Designing a minibinder against a rubrerythrin diiron-binding domain

The target was a rubrerythrin diiron-binding domain-containing protein from unclassified Euryarchaeota.

Target sequence: MTYSYDEVALECEFAQCRTFGSVIRYALDLEMTAAAFYDDAKNKGLVKDAVADLFEKLATEHKKRKDLLEHTRREKLNEMILEPIDNIDSAMFKPELKKLSELDAKGAIAQALELEDKSNQFYAEASKEAKSLLAEAARILVKMGKENSENASKLKALQ

Starting binder: NNSSEASEEEIKEITNTTIEQIFDILEKDDKEEILKELKELEDKLKQLIKEVAQQPPSEGNEFLIFVLKDLIFYVKDQIKEVENQ

Predicted structure:
């Protein structure tokens, strides 16, 4: 685990995502936040049984998504940093984050849904901004958004 | 622009040069040397932001600062990755 959920600060220093690379950077922050949340909630015993099993799988999924995004950024790092897009206001997609000490088991599922829903919304909007040079990155974001929707359905089934 | 505004070509040159430096550092064998040089590069980029911020505001300089912050983010991310090896 690379960092603690309660110490996460989704502070978008770039309130406006002005390049596709800044989109990917915010996506990385969202994935790291989700992975940390699922790991920490499970490890602290906030959730049990089927919910704990799902959280373990979702933590693994978000770590793999983080790795894929990092690889995608590195392959085209120059273009990621330099290629402008129409601005995306990342603050519109910032999940509300409650500390684990403030959550019970039901609250943990609600927090998970907030993370998955906000990421889904961000990926749907961000994928529209890629030009042909970055079309594969856009396809990756579309797929990730669909996965967020599937994750939300699984979480709702356990509420 | 003139002497105070970063041109598109200058921003590309700074970016490409910095990326080359990052990858050259990461290819080294010694973890402690990699960390030292990445932290030194981070400091150089921060100093460059301060120098650009002393110039009159302009669209070119605002974008250069944006790019430099993105490069710093990438360097910090690489430092974390190396520390976790």
């Amino acid at each position: 685990m690379t960092y603690s959920y309660d110490e996460v600060a989704l502070e978008c220093e770039f309130a406006q995502c002005r390049t596709f690379g800044s989109v990917i950077r915010y996506a990385l922050d969202l994935e790291m936040t989700a992975a940390a949340f699922y790991d920490d909630a499970k490890n602290k015993g906030l959730v049990k049984d089927a919910v704990a099993d799902l959280f373990e799988k979702l933590a693994t999924e978000h770590k793999k998504r983080k790795d894929l995004l990092e690889h995608t950024r590195r392959e085209k790092l120059n273009e990621m940093i330099l290629e402008p897009i129409d601005n995306i206001d990342s603050a519109m997609f910032k999940p509300e984050l409650k500390k684990l000490s403030e959550l019970d088991a039901k609250g943990a599922i609600a927090q998970a849904l907030e993370l998955e829903d906000k990421s889904n919304q961000f990926y749907a909007e961000a994928s529209k901004e890629a030009k042909s040079l970055l079309a594969e990155a856009a396809r990756i974001l579309v797929k990730m958004g669909k996965e967020n929707s599937e994750n939300a359905s699984k979480l709702k089934a356990l509420q | 622009n003139n002497s105070s505004e970063a041109s598109e070509e200058e921003i590309k040159e700074i970016t490409n040069t910095t990326i080359e430096q990052i990858f050259d550092i990461l290819e080294k064998d010694d973890k402690e040397e990699i960390l030292k040089e990445l932290k030194e590069l981070e400091d150089k980029l921060k100093q460059l932001i301060k120098e650009v911020a002393q110039q009159p505001p302009s669209e070119g300089n605002e974008f250069l600062i944006f790019v430099l912050k993105d490069l710093i983010f990438y360097v910090k991310d690489q430092i974390k990755e190396v520390e976790n090896q």

Every structure and every change in binding described here came from computation, not from experiment.

1. We began with L26H+F63L+F66L+Y74H, which was predicted to impair binding severely. In the binder's third helix, F63 had rested on target T19, F66 on R18, T19 and S22, and Y74 on R73 and L77, while L26 in the first helix only grazed target R74. The variant could not be placed reliably, perhaps because so much aromatic surface went at once.

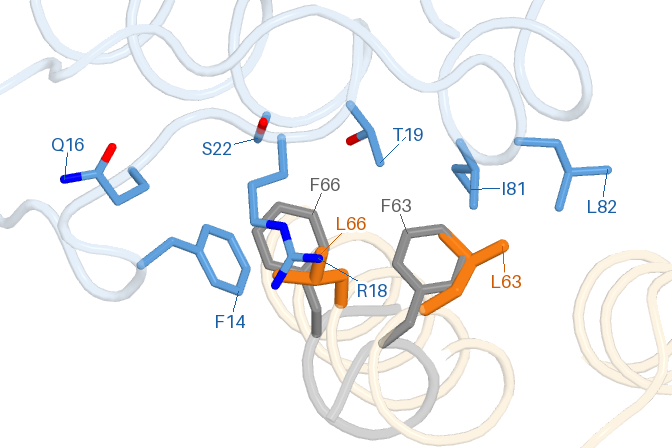
Binder substitutions F66L and F63L near target R18, T19 and S22, with old side chains in gray, new ones in orange and target residues in blue. The close-ups each come from a single predicted structure, whose polar contacts are dashed; the text follows the consensus of the predictions, so the two can differ.

2. With T15F+F66L, predicted affinity fell sharply, and no trustworthy complex emerged. Binder T15, in the first helix, had lain against target I81 and L82. A phenylalanine may have been too bulky there, or leucine a poor replacement for the ring at 66; we could not separate the two.

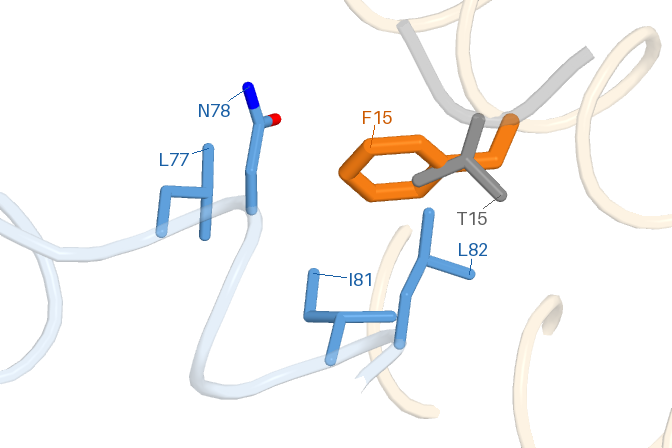
Binder T15F beside target L77, N78, I81 and L82.

3. D77K+E81D was predicted to be tolerated, with no real gain, so we kept the starting design. Reversing the charge at binder position 77 traded a salt bridge with target R73 for one with target E70, and binder D70 picked up R73. Shortening binder E81 removed both a salt bridge to target K66 and an unfavorable approach to target E70. Gains and losses seem to have cancelled.

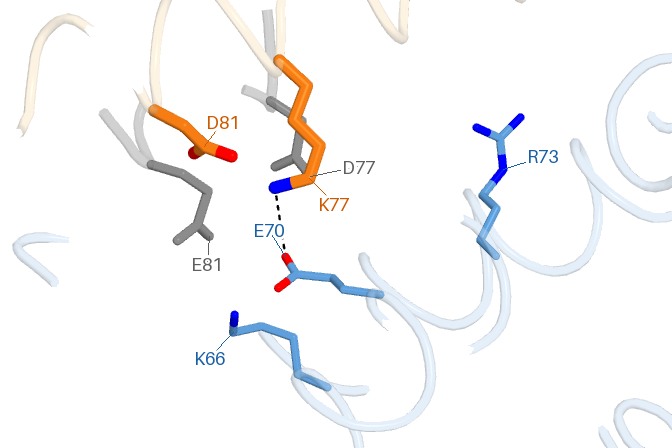
Binder D77K and E81D with target K66, E70 and R73.

4. The F66K+E81F variant was predicted to bind much more weakly and had no dependable binding mode. It put a positive charge where the binder's ring had met target R18, and a hydrophobic ring where its glutamate had faced target K66 and E70. Either mismatch could have been responsible.

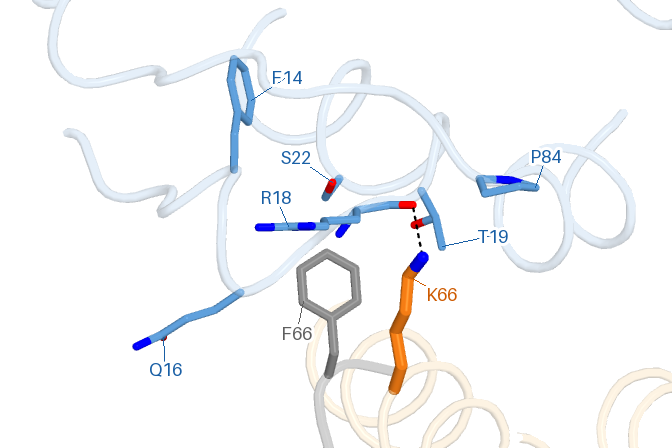
Binder F66K near target R18, T19 and S22.

5. F66Y+F73G was predicted to improve binding and became the best design so far. The binder's new tyrosine kept the ring's contacts with target R18, T19 and S22, and added hydrogen bonds to S22 and the backbone of Q16 and R18. Binder position 73 lost the ring that had leaned on target R25. A hydroxyl suited to the polar target loop is a plausible explanation, though the glycine may also have contributed.

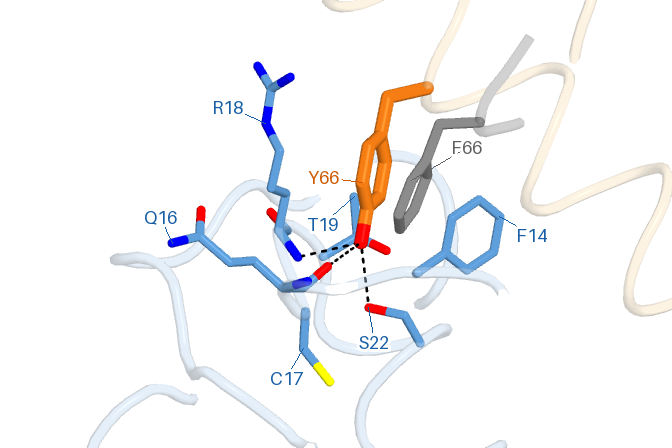
Binder F66Y among target Q16, R18, T19 and S22.

6. Predicted affinity increased greatly with S4D+T15V+I19V+E62K, and we carried all four forward. At binder position 15, valine replaced threonine's hydroxyl with a methyl, a natural match for target I81 and L82, and also reached N78. The smaller V19 still touched target L77 and N78. Binder D4, in a loop, and K62, in the third helix, made no lasting contact, although E62 had brushed target R18. Elsewhere, binder D70 gained contact with target G21, while Y66 lost its backbone hydrogen bonds and its contact with T19. A snugger first helix may explain the gain, but no substitution was tested alone.

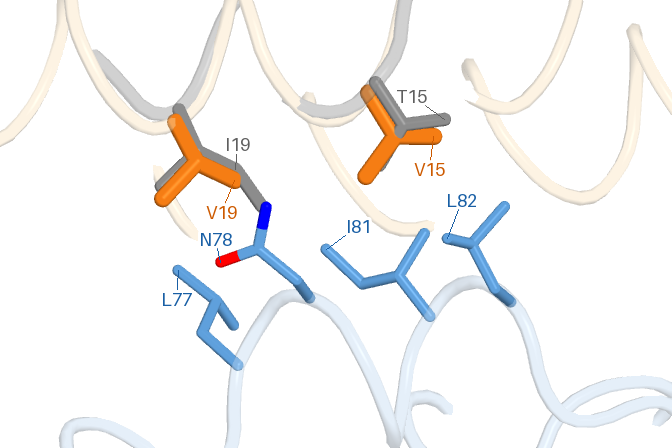
Binder T15V and I19V against target L77, N78, I81 and L82.

7. V19A+D70E was predicted to impair binding. The binder's alanine hardly reached target L77 and N78, which valine had covered. Its longer glutamate kept the aspartate's hydrogen bonds to target T19 and the S22 backbone and extended to F14. Binder Y66 regained its backbone hydrogen bonds, but F63 lost target P84. Thinner hydrophobic contact may have outweighed the additions.

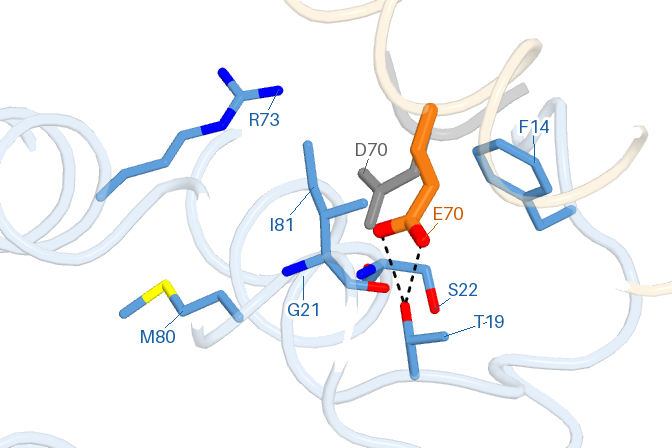
Binder D70E with target F14, T19, G21, S22 and I81.

8. For K12M+G73E+Y74V+N84Y, the prediction was a large loss of affinity, with no credible docking. Binder K12 had touched target L82, the backbone of G73 had hydrogen-bonded to R25, and N84, near the binder's end, had met M1. Valine could hardly span target R73 and L77 as Y74 had, making it one suspect among several.

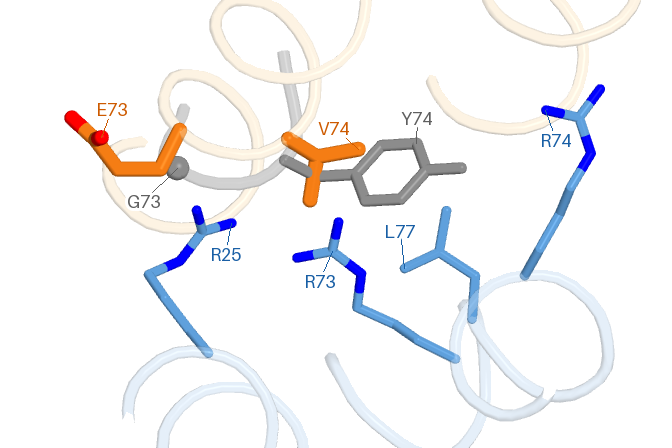
Binder Y74V and G73E near target R25, R73, R74 and L77.

9. L71I+N84H was predicted to be very damaging. Yet binder I71 still touched target I81, H84 still touched M1, and Y66 gained a hydrogen bond to the target's Q16 backbone. These contacts did not explain the loss.

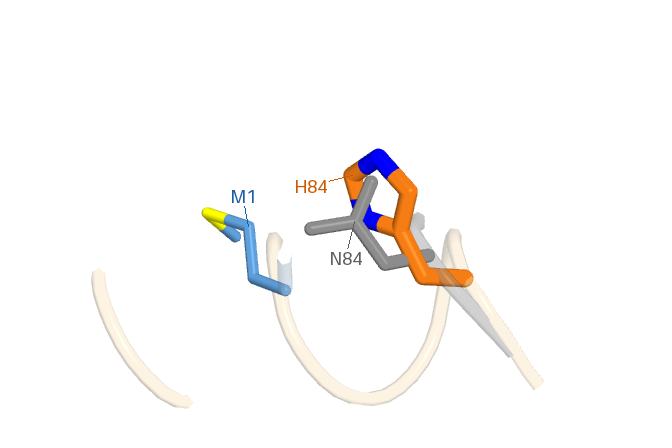
Binder N84H next to target M1.

10. K69R+L71W+E81G+N84E was also predicted to weaken binding greatly, leaving the binder's position uncertain. Binder K69 had made no stable contact, E81 had sat near the like charge of target E70, and N84 had met M1. Tryptophan may have crowded the spot where L71 met target I81, and glycine may have loosened the binder's helix.

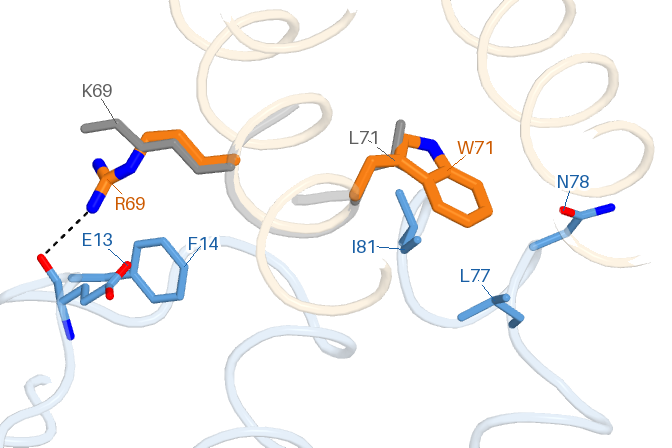
Binder L71W and K69R near target E13, F14, L77, N78 and I81.

11. Predicted affinity decreased steeply with N16D+V67I. Binder D16 preserved the hydrogen bond to target N78, and I67 stayed on I81. Around them, however, binder V15 lost target N78 and D70 lost G21 and I81, even as Y66 recovered its backbone hydrogen bonds. The added charge or the extra bulk may have unsettled a close fit.

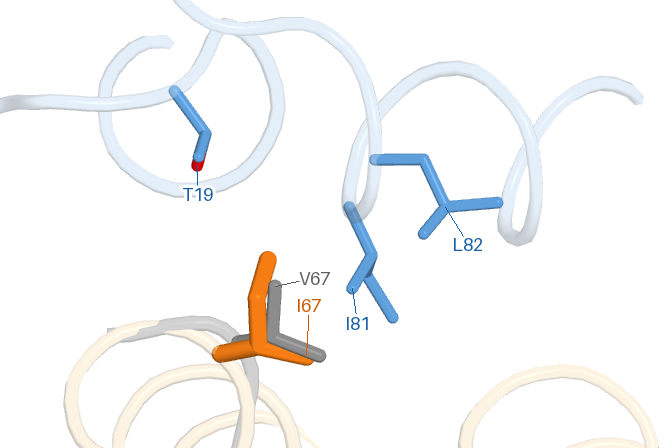
Binder V67I beside target T19, I81 and L82.

12. V15A+Y74D was predicted to bind far more weakly, and no convincing complex formed in the model. Binder V15 had covered target N78, I81 and L82, and Y74 had covered R73 and L77. Both replacements shed hydrophobic surface, and any attraction between the aspartate and the target's arginines apparently failed to compensate.

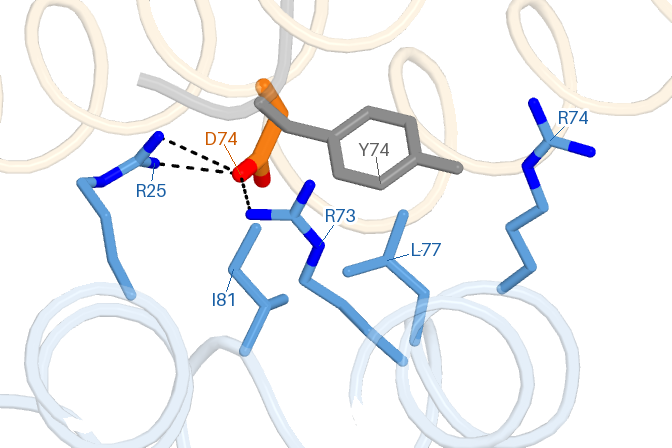
Binder Y74D near target R25, R73, R74 and L77.

13. K12N+K69H was predicted to be advantageous, and it replaced the best design so far. Binder N12 retained only a glancing contact with target L82. Where K69 had found no regular partner, histidine settled against target Q16 and C17, and binder Y66 gained contact with Q16. Better coverage of this target loop probably helped, although the two substitutions came together.

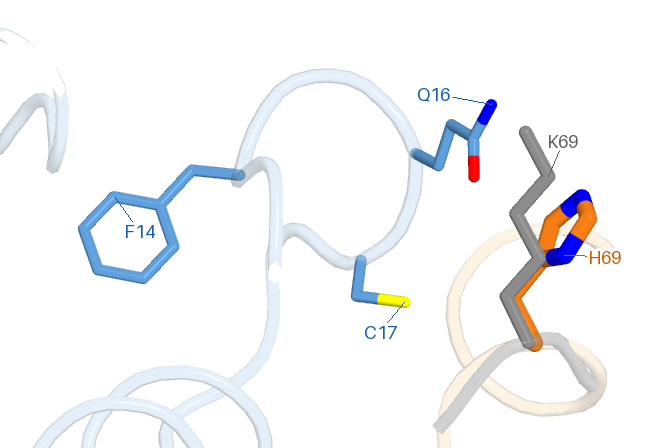
Binder K69H with target F14, Q16 and C17.

14. With V19L+K76W, the binder was predicted to bind more weakly. Its leucine kept target L77 and N78 and reached I81 too, while the tryptophan, like the lysine before it, only skimmed target R25. The contacts offered no clear cause, but touching more of the target did not guarantee a better prediction.

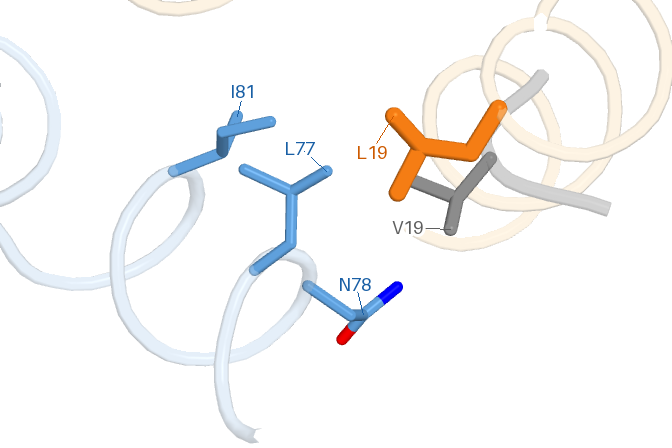
Binder V19L against target L77, N78 and I81.

15. D4S+V19I+Y66E+G73D was predicted to impair binding drastically, and its placement was unreliable. The first two substitutions restored starting residues, one away from the interface and one facing target L77 and N78. The others removed the binder's ring from target Q16 and R18 and put an acid where G73 had grazed R25 and R73. Losing the ring may have been part of the cost.

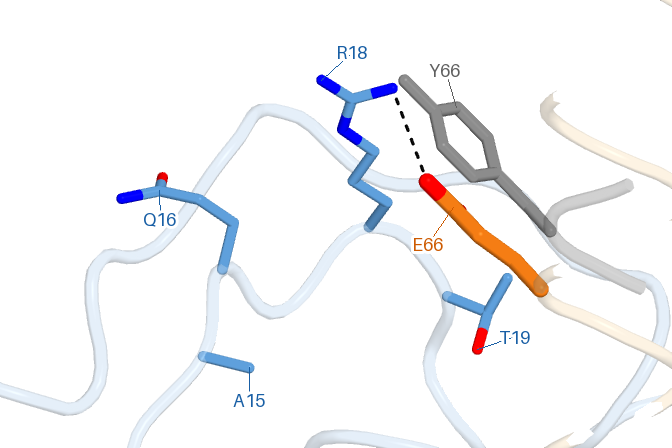
Binder Y66E near target A15, Q16, R18 and T19.

16. V15I+N16F brought a large drop in predicted affinity, with no well-defined complex. Both substitutions enlarged the binder where it met target N78, I81 and L82, and phenylalanine could not make N16's hydrogen bond to N78. Crowding, the missing bond or both could have mattered.

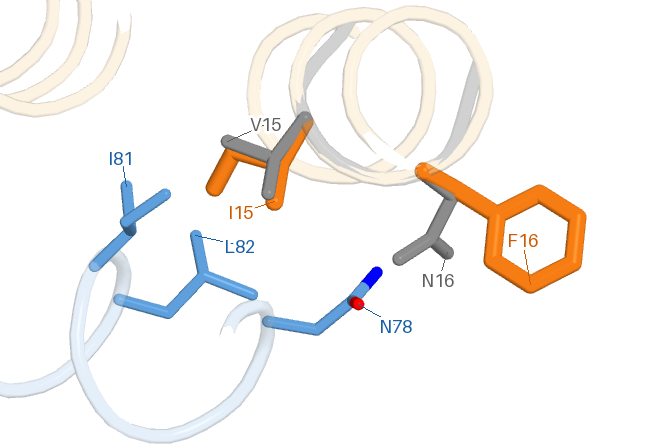
Binder V15I and N16F, laid onto the earlier design's pose, beside target N78, I81 and L82.

17. F63R+Y74I was predicted to be highly damaging. Binder R63 hydrogen-bonded to the target's L82 backbone, but gave up the ring's contacts with L82 and P84. Binder I74 touched target I81 instead of R73 and L77. Binder F23 also lost target R74, Y66 lost Q16, and the salt bridge to target R25 passed from D77 to D70. The new polar bonds seemed a poor exchange for the aromatic contacts.

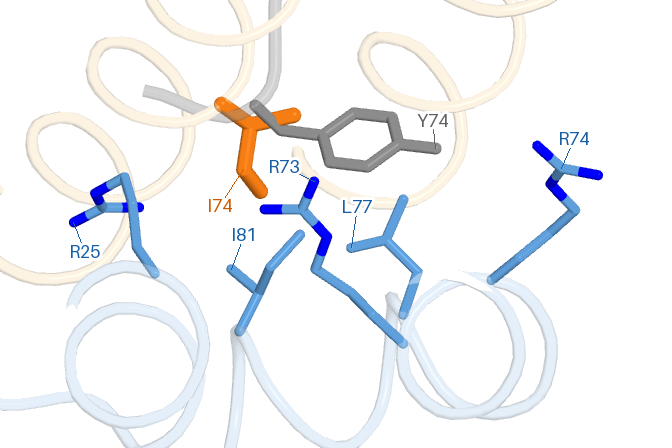
Binder Y74I among target R25, R73, R74, L77 and I81.

18. F23Y+Y66E was predicted to reduce affinity. Binder F23, in the first helix, had lain against target R74 and L77; tyrosine instead hydrogen-bonded to the R74 backbone. Binder E66 still touched target R18 but formed no salt bridge and lost Q16, while H69 lost C17. Again, a new hydrogen bond apparently did not repay the lost surface.

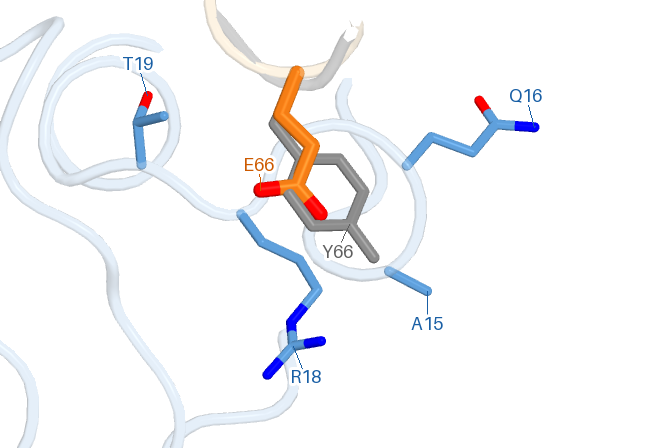
Binder Y66E with target Q16, R18 and T19.

The overall best design was therefore variant 13, carrying S4D+K12N+T15V+I19V+E62K+F66Y+K69H+F73G. It was predicted to bind much more tightly than the start, with a confidently modelled interface.

Final binder: NNSDEASEEEINEIVNTTVEQIFDILEKDDKEEILKELKELEDKLKQLIKEVAQQPPSEGNKFLIYVLHDLIGYVKDQIKEVENQ

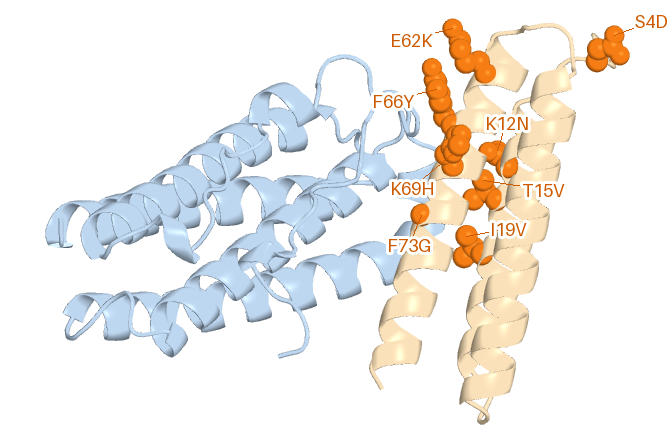
The whole final complex, with the target in pale blue, the binder in pale orange and side chains that differ from the start as orange spheres.

So what did this target want? The predictions favored a close hydrophobic fit over target L77, I81 and L82. The binder supplied it with compact valines at 15, 19 and 67 and leucine at 71, while N16 hydrogen-bonded to target N78. Around that core, they favored binder rings: F23 on target R74 and L77, F63 on L82 and P84, Y74 on R73 and L77, and Y66 and H69 on the loop from Q16 to R18. The preferred design also kept short acids, with binder D70 hydrogen-bonding to target T19 and D77 forming salt bridges with R25 and R73, although a variant with lysine at 77 was predicted to be tolerated.

The predictions argued against enlarging or shrinking the core side chains of that design, and against replacing the rings at 63, 66 or 74 with aliphatic or charged residues. Every variant that altered binder N84 also fared much worse, for unclear reasons. Because substitutions always came in groups, these preferences describe combinations more securely than single residues.